A helical lysine, approached by all three binding loops of a nanobody, marks this site on a putative tetratricopeptide-like helical domain-containing protein from asterids. Nearby lie two glutamates, a hydrophobic patch and a proline-rich loop.

Target sequence: MILMCYPLHHQPVTLPRGFKSDIGKGGGDVGGTTELEGLPPPPAGVTSSLTKNKGMDNYKAGQYPDAIKWLSWAVILLEKAGDNAGTMEVLSSRASCYKEVGEYKKAVAGYSKVLEQDGKNVAVLVQRALLYESMEKYKLGAEDLRTVMNIDPGNKVARITIHRLTKLAS

Starting nanobody: QVQLVESGGGLVQVGGSLRLSCVVSGSISNLRWMGWYRQAPGKRREMVADISSVGWIDYAGSVKGRFTISRDNAKKTSYLQMNNVKPEDTGVYYCRLTGFNQYWGQGTQVTVSS

Here is the predicted structure of the unmutated complex.
Amino acid sequence: MILMCYPLHHQPVTLPRGFKSDIGKGGGDVGGTTELEGLPPPPAGVTSSLTKNKGMDNYKAGQYPDAIKWLSWAVILLEKAGDNAGTMEVLSSRASCYKEVGEYKKAVAGYSKVLEQDGKNVAVLVQRALLYESMEKYKLGAEDLRTVMNIDPGNKVARITIHRLTKLAS
Amino acid sequence: QVQLVESGGGLVQVGGSLRLSCVVSGSISNLRWMGWYRQAPGKRREMVADISSVGWIDYAGSVKGRFTISRDNAKKTSYLQMNNVKPEDTGVYYCRLTGFNQYWGQGTQVTVSS
């Protein structure tokens, strides 16, 4: 029997964990500058496709800091091109990387940007709700799952989880 | 509703200078790229300069060394300093803001005369 190859993103992360404080609204990041602070320009000639692919490859290899860097370059290049659909896809992937390294507020921000454009994205709603649970923001998680139940009443994760989060919010 | 309001356009003599401003008003959560584009009569709109939220800058070759783009994130404003202008710089200059969505100003006329 040949074992399926599992994702390498289960490897231990090197970044600090235990981020619990609420930084609030992102400290005046009107242009998104704080989120990407310190990111150098990409090498000349680098495309959004290349940066996205390298970001996903690093994510699968469990190299989350590098994945976040490559995917952040991808976001900026896709935004410059005005490619809204591509931007949303990369934001979702980078949010998953932030979640893996314990940067929960940045992960929430990434999912939330996607949901501003695609508010009925069941997969992203579920991901944000589970992340809210990890952050002990139970009311917010339950609200996301209610939205899921309205769109996809058969969603098993939402059905199992919504009661738990609602009770914890009370 | 997001609005981009350009100002500073007008008549300028060859070799002169002009400063364009673009103020973003309204509710917006993403000011990733602020840029300046121009359209001369009978030509397509072309990029002049772009500046990202993290300070990355891109210039058209025809304006490099003469034009400078900058931004003030607190004021939601971008600036285009046009120095040593040439007749080929004549056109309508449009402010562009992009991130999740793309926004354009209504344009401001720049006319370079001898």

All structures and binding effects here are computed predictions, and none is an experimental finding. Numbering is sequential along each chain, with no antibody scheme applied. Each design modifies the working design, the best so far, and replaces it only if predicted to be better.

## Position 56

Is phenylalanine in place of the binder's Trp56 an improvement or a regression? A predicted regression. This CDR2 tryptophan lies against the target's Leu39, Pro40 through Pro42, Trp73 and Ile76. A smaller ring may cover them less well in this setting, but the variant cannot be placed reliably.

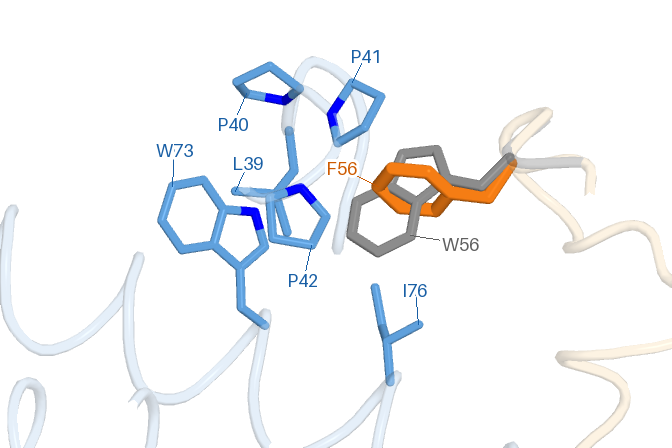
Phenylalanine (orange) in place of Trp56 (gray), overlaid on the earlier pose, with target Leu39, Pro40 through Pro42, Trp73 and Ile76 (blue). Here and below, any dashes link polar atoms that lie close in one sampled model; the text counts only contacts that most of the models share.

## Position 96

What does leucine in place of Arg96 do to binding? It is predicted to impair it. The CDR3 arginine hydrogen-bonds to the backbone of target Lys80. Leucine's side chain cannot, a plausible cause, though the new arrangement is uncertain.

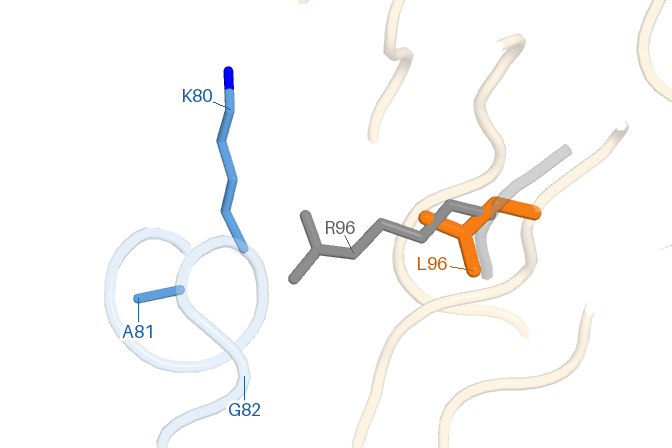
Leucine in place of Arg96, with target Lys80, Ala81 and Gly82.

## Position 99

Does alanine in place of Gly99 disrupt association? Yes, weaker association is predicted. This CDR3 glycine only grazes target Glu79, and the variant has no dependable pose, so contacts offer little explanation. The loop may need glycine's flexibility.

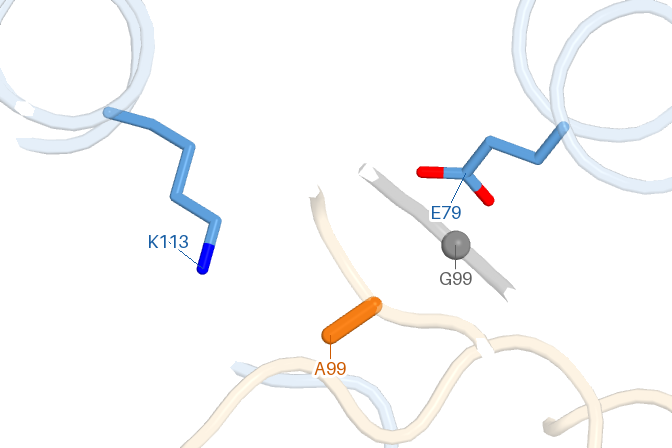
Alanine in place of Gly99, with target Glu79 and Lys113.

## Positions 29, 31 and 33

Are phenylalanine in place of Ser29, threonine in place of Leu31 and histidine in place of Trp33 a help, a hindrance or neither? A predicted hindrance. In CDR1, Ser29 hardly meets the target, while Leu31 rests on target Val30 and Gly31. The binder's Trp33 covers target Ile76, Glu79 and Lys80 and hydrogen-bonds to the Ile76 backbone. Smaller, more polar residues at 31 and 33 may sacrifice packing, but the pose is unresolved and no change is isolated.

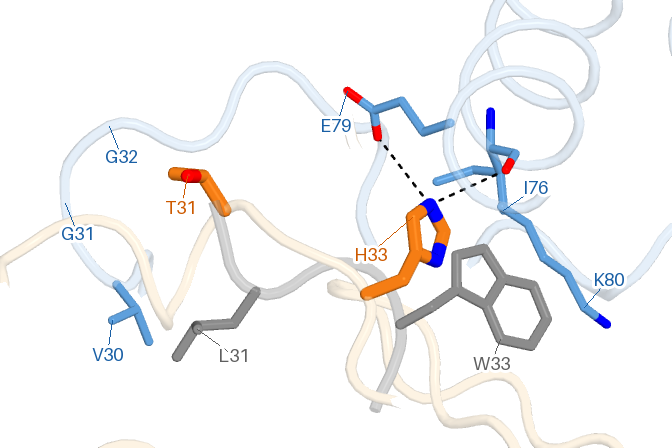
Histidine in place of Trp33 and threonine in place of Leu31, with target Val30, Gly31, Ile76, Glu79 and Lys80.

## Positions 31, 32 and 100

Which binds more tightly, the working design or one with serine in place of Leu31, lysine in place of Arg32 and tyrosine in place of Phe100? The working design is expected to. Beside Leu31, its Arg32 forms salt bridges with target Glu35 and Glu79, while Phe100 in CDR3 nestles against target Thr87, Leu91, Lys113 and Gln117. Lysine keeps the charge but bridges less broadly, and the other changes add polarity. Without a trustworthy pose, any could be responsible.

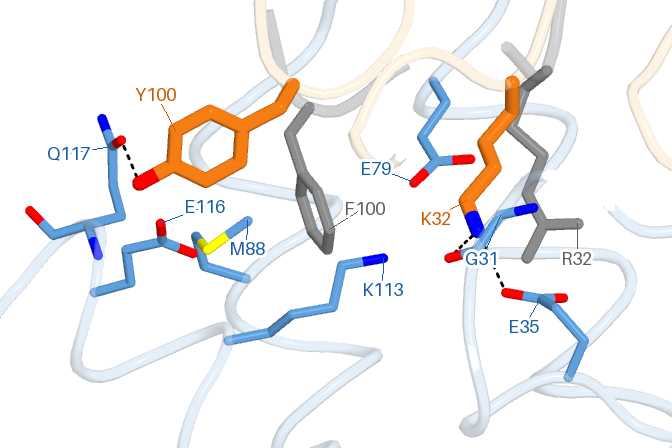
Lysine in place of Arg32 and tyrosine in place of Phe100, with target Glu35, Glu79, Met88, Lys113 and Gln117.

## Position 50

Tighter or looser binding with arginine in place of Asp50? Looser, as modelled. This CDR2 aspartate sits against target Lys80. Repulsion between positive charges is a reasonable inference, although the variant's placement is unclear.

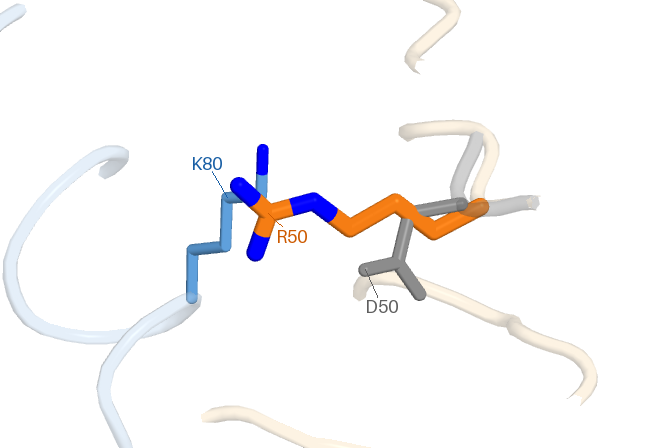
Arginine in place of Asp50, overlaid on the earlier pose, with target Lys80.

## Position 52

Is leucine in place of Ser52 an improvement or a regression? A predicted improvement, and it joins the working design. The CDR2 serine has no stable contact, whereas leucine reaches target Leu36 and Ile76, probably burying hydrophobic surface. The binder also shifts: its Asp50 gains a salt bridge to target Lys80, its Asn30 loses a hydrogen bond to target Glu79, and its Trp56 leaves target Leu39 and Pro40.

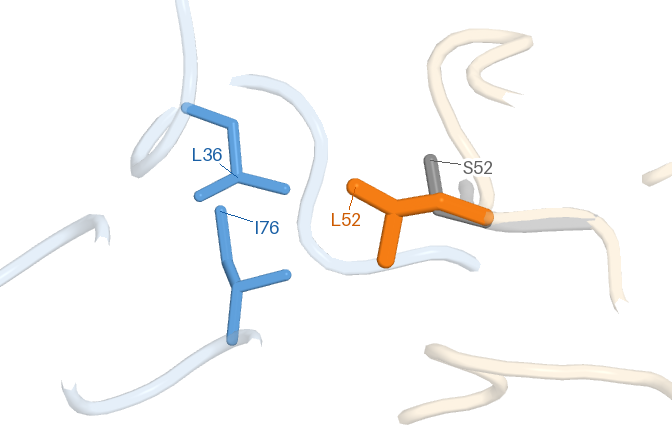
Leucine in place of Ser52, with the old binder overlaid on the new pose, beside target Leu36 and Ile76.

## Position 56 again

What does glycine in place of Trp56 do to binding? It is predicted to impair it severely. The tryptophan now lies against target Pro41, Pro42, Ile76 and Leu77. Glycine presumably leaves that nonpolar surface uncovered, and no reliable pose emerges.

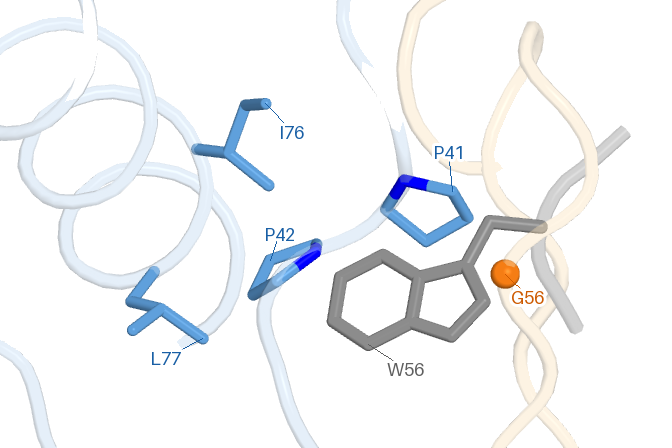
Glycine in place of Trp56, with target Pro41, Pro42, Ile76 and Leu77.

## Position 32

Does histidine in place of Arg32 disrupt association? No, predicted association is about the same, and arginine stays. Hydrogen bonds replace the salt bridges to target Glu35 and Glu79, suggesting that a polar partner can suffice. As the pose shifts, binder Trp56 regains target Leu39 and Pro40, while the binder's Leu31, Trp33 and Ser53 lose contacts with target Val30, Glu79 and Gly31, respectively.

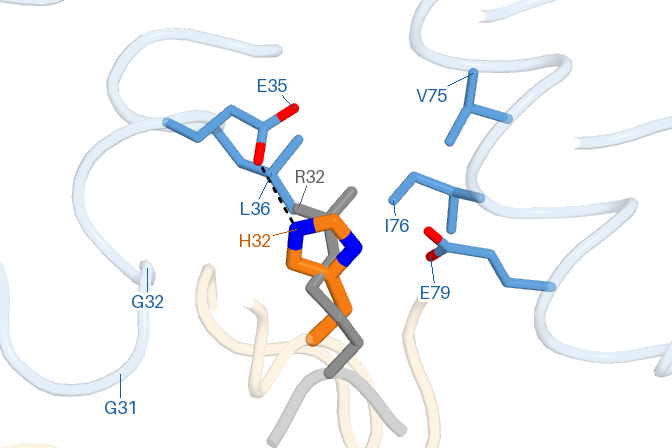
Histidine in place of Arg32, with target Glu35, Leu36 and Glu79.

## Positions 33, 50 and 100

What is the verdict on tyrosine in place of Trp33, tyrosine in place of Asp50 and leucine in place of Phe100? A large predicted hindrance. The binder's Trp33 and Asp50 both engage target Lys80, and its Phe100 fits against a patch including target Met88 and Leu91. The changes remove an indole, a salt-bridging charge and a phenyl ring. Their separate costs are unknown, as is the resulting pose.

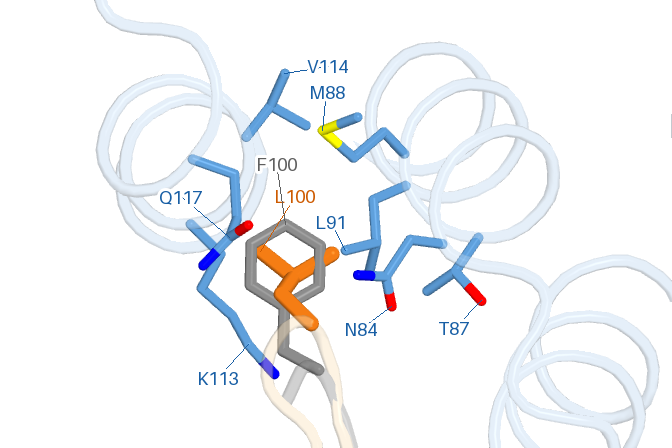
Leucine in place of Phe100, with target Asn84, Thr87, Met88, Leu91, Lys113 and Gln117.

## Position 54

Which binds more tightly, the working design or one with isoleucine in place of Val54? The isoleucine variant is predicted to, and it is carried forward. The longer CDR2 side chain keeps target Thr33 and Leu36 and also reaches target Phe19. A shift returns binder Trp56 to target Leu39 and Pro40, so fuller hydrophobic packing may explain the gain.

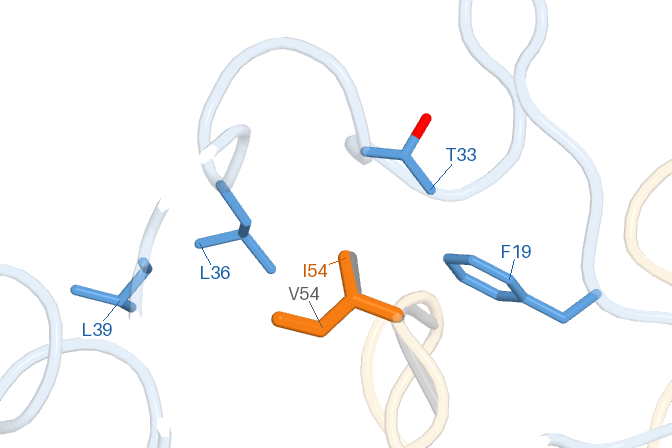
Isoleucine in place of Val54, with the old binder overlaid on the new pose, beside target Phe19, Thr33, Leu36 and Leu39.

## Positions 56, 59 and 101

Do phenylalanine in place of Trp56, leucine in place of Tyr59 and glycine in place of Asn101 bring improvement or regression? A predicted improvement, and all three are kept. Phe56 retains the tryptophan's contacts except target Trp73. Neither residue at CDR2 position 59 steadily touches the target. In CDR3, Asn101 merely brushes target Gln117, whereas Gly101 takes over from Phe100 a backbone hydrogen bond to target Asn84. Since phenylalanine alone fares worse in the starting design, its companions or the altered setting may account for the difference.

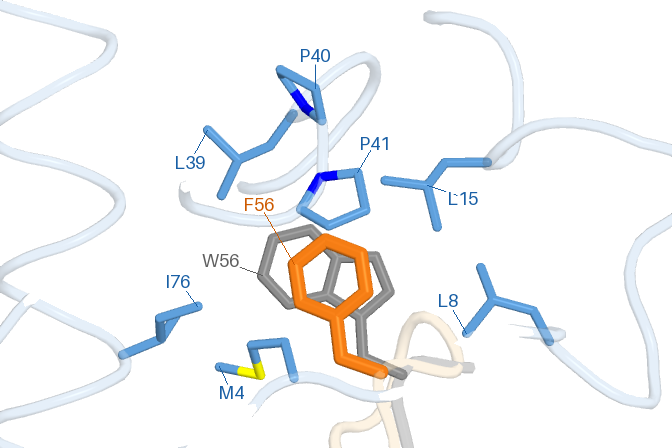
Phenylalanine in place of Trp56, with target Leu39, Pro40, Pro41 and Ile76.

## Position 29

What does isoleucine in place of Ser29 do to binding? It leaves predicted binding essentially unchanged, so serine stays. Serine skims target Asp29 and Val30, and isoleucine skims target Asp29 and Gly31. This CDR1 position seems too peripheral to bury the added bulk.

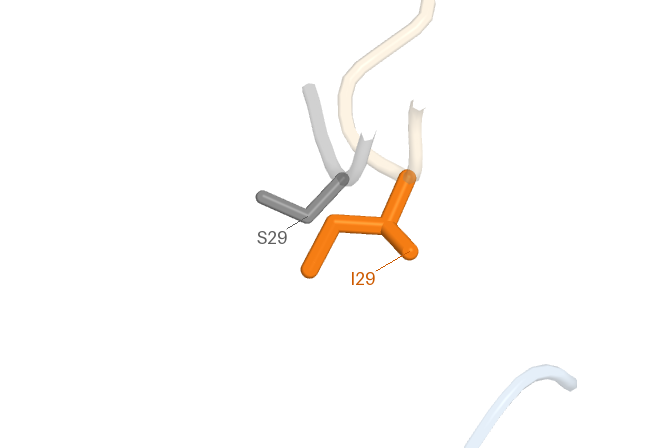
Isoleucine in place of Ser29, with no target residue near enough to draw.

## Position 58

Does tryptophan in place of Asp58 disrupt association? No, computed association is on par, and aspartate remains. This CDR2 position gives up its salt bridge to target Lys80 but still touches that lysine, adding target His10, Pro12 and Pro42. The pose moves, bringing binder Ile57 against target Val13. New packing may offset the lost charge pair.

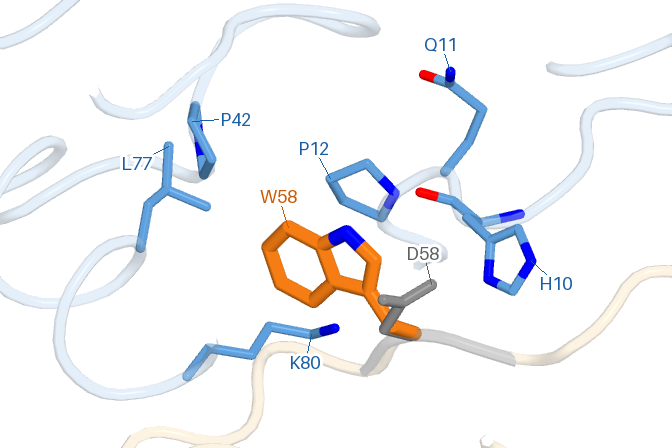
Tryptophan in place of Asp58, with the old binder overlaid on the new pose, beside target His10, Pro12, Pro42 and Lys80.

## Positions 52, 56 and 101

Tighter or looser with alanine in place of Leu52, tryptophan in place of Phe56 and arginine in place of Gly101? Far looser, by prediction. Alanine loses target Leu36 and Ile76, and arginine loses the backbone hydrogen bond to target Asn84. Framework Lys76 also leaves target Val30. Tryptophan regains target Trp73, and the binder's Asn30, Arg32 and Thr98 add contacts, apparently without compensating. The loss cannot be assigned to one change.

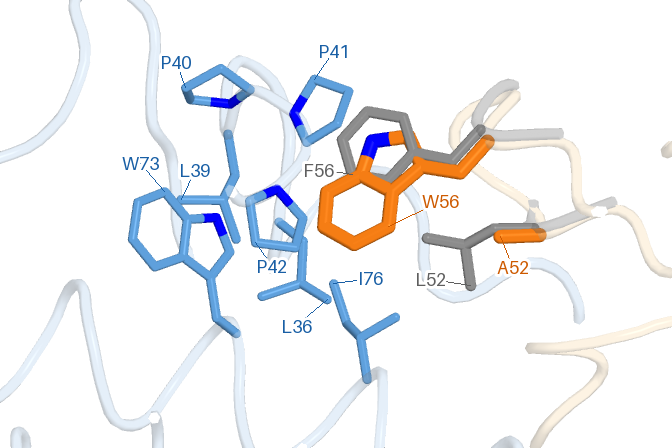
Tryptophan in place of Phe56 and alanine in place of Leu52, with target Leu36, Leu39, Pro40 through Pro42, Trp73 and Ile76.

## What the target favors

The best design carries Leu52, Ile54, Phe56, Leu59 and Gly101. It is predicted to bind far better than the start, with moderate confidence in its interface.

Its sequence: QVQLVESGGGLVQVGGSLRLSCVVSGSISNLRWMGWYRQAPGKRREMVADILSIGFIDLAGSVKGRFTISRDNAKKTSYLQMNNVKPEDTGVYYCRLTGFGQYWGQGTQVTVSS

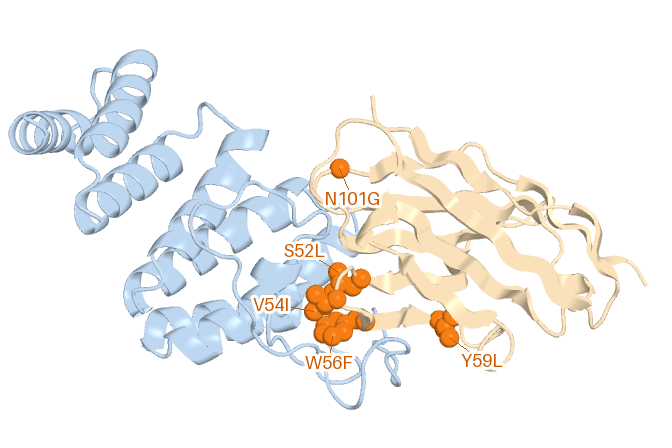
The final complex, with the target pale blue, the binder pale orange and side chains that differ from the start as orange spheres.

The predictions favor substantial aliphatic side chains at binder positions 52 and 54, around target Leu36, and an aromatic ring at 56 against the proline-rich loop. Which ring suits may depend on its setting. Target Glu35 and Glu79 accept arginine or histidine at binder position 32. Around target Lys80, the favored binder keeps Trp33, Asp50 and Arg96, with aspartate or tryptophan at 58. In CDR3, it flanks Phe100 with glycines, the ring lying against target Met88 and Leu91.

The predictions argue against arginine at binder position 50, glycine at 56, leucine at 96 and alanine at 99, and against combined changes that strip established packing and polar contacts.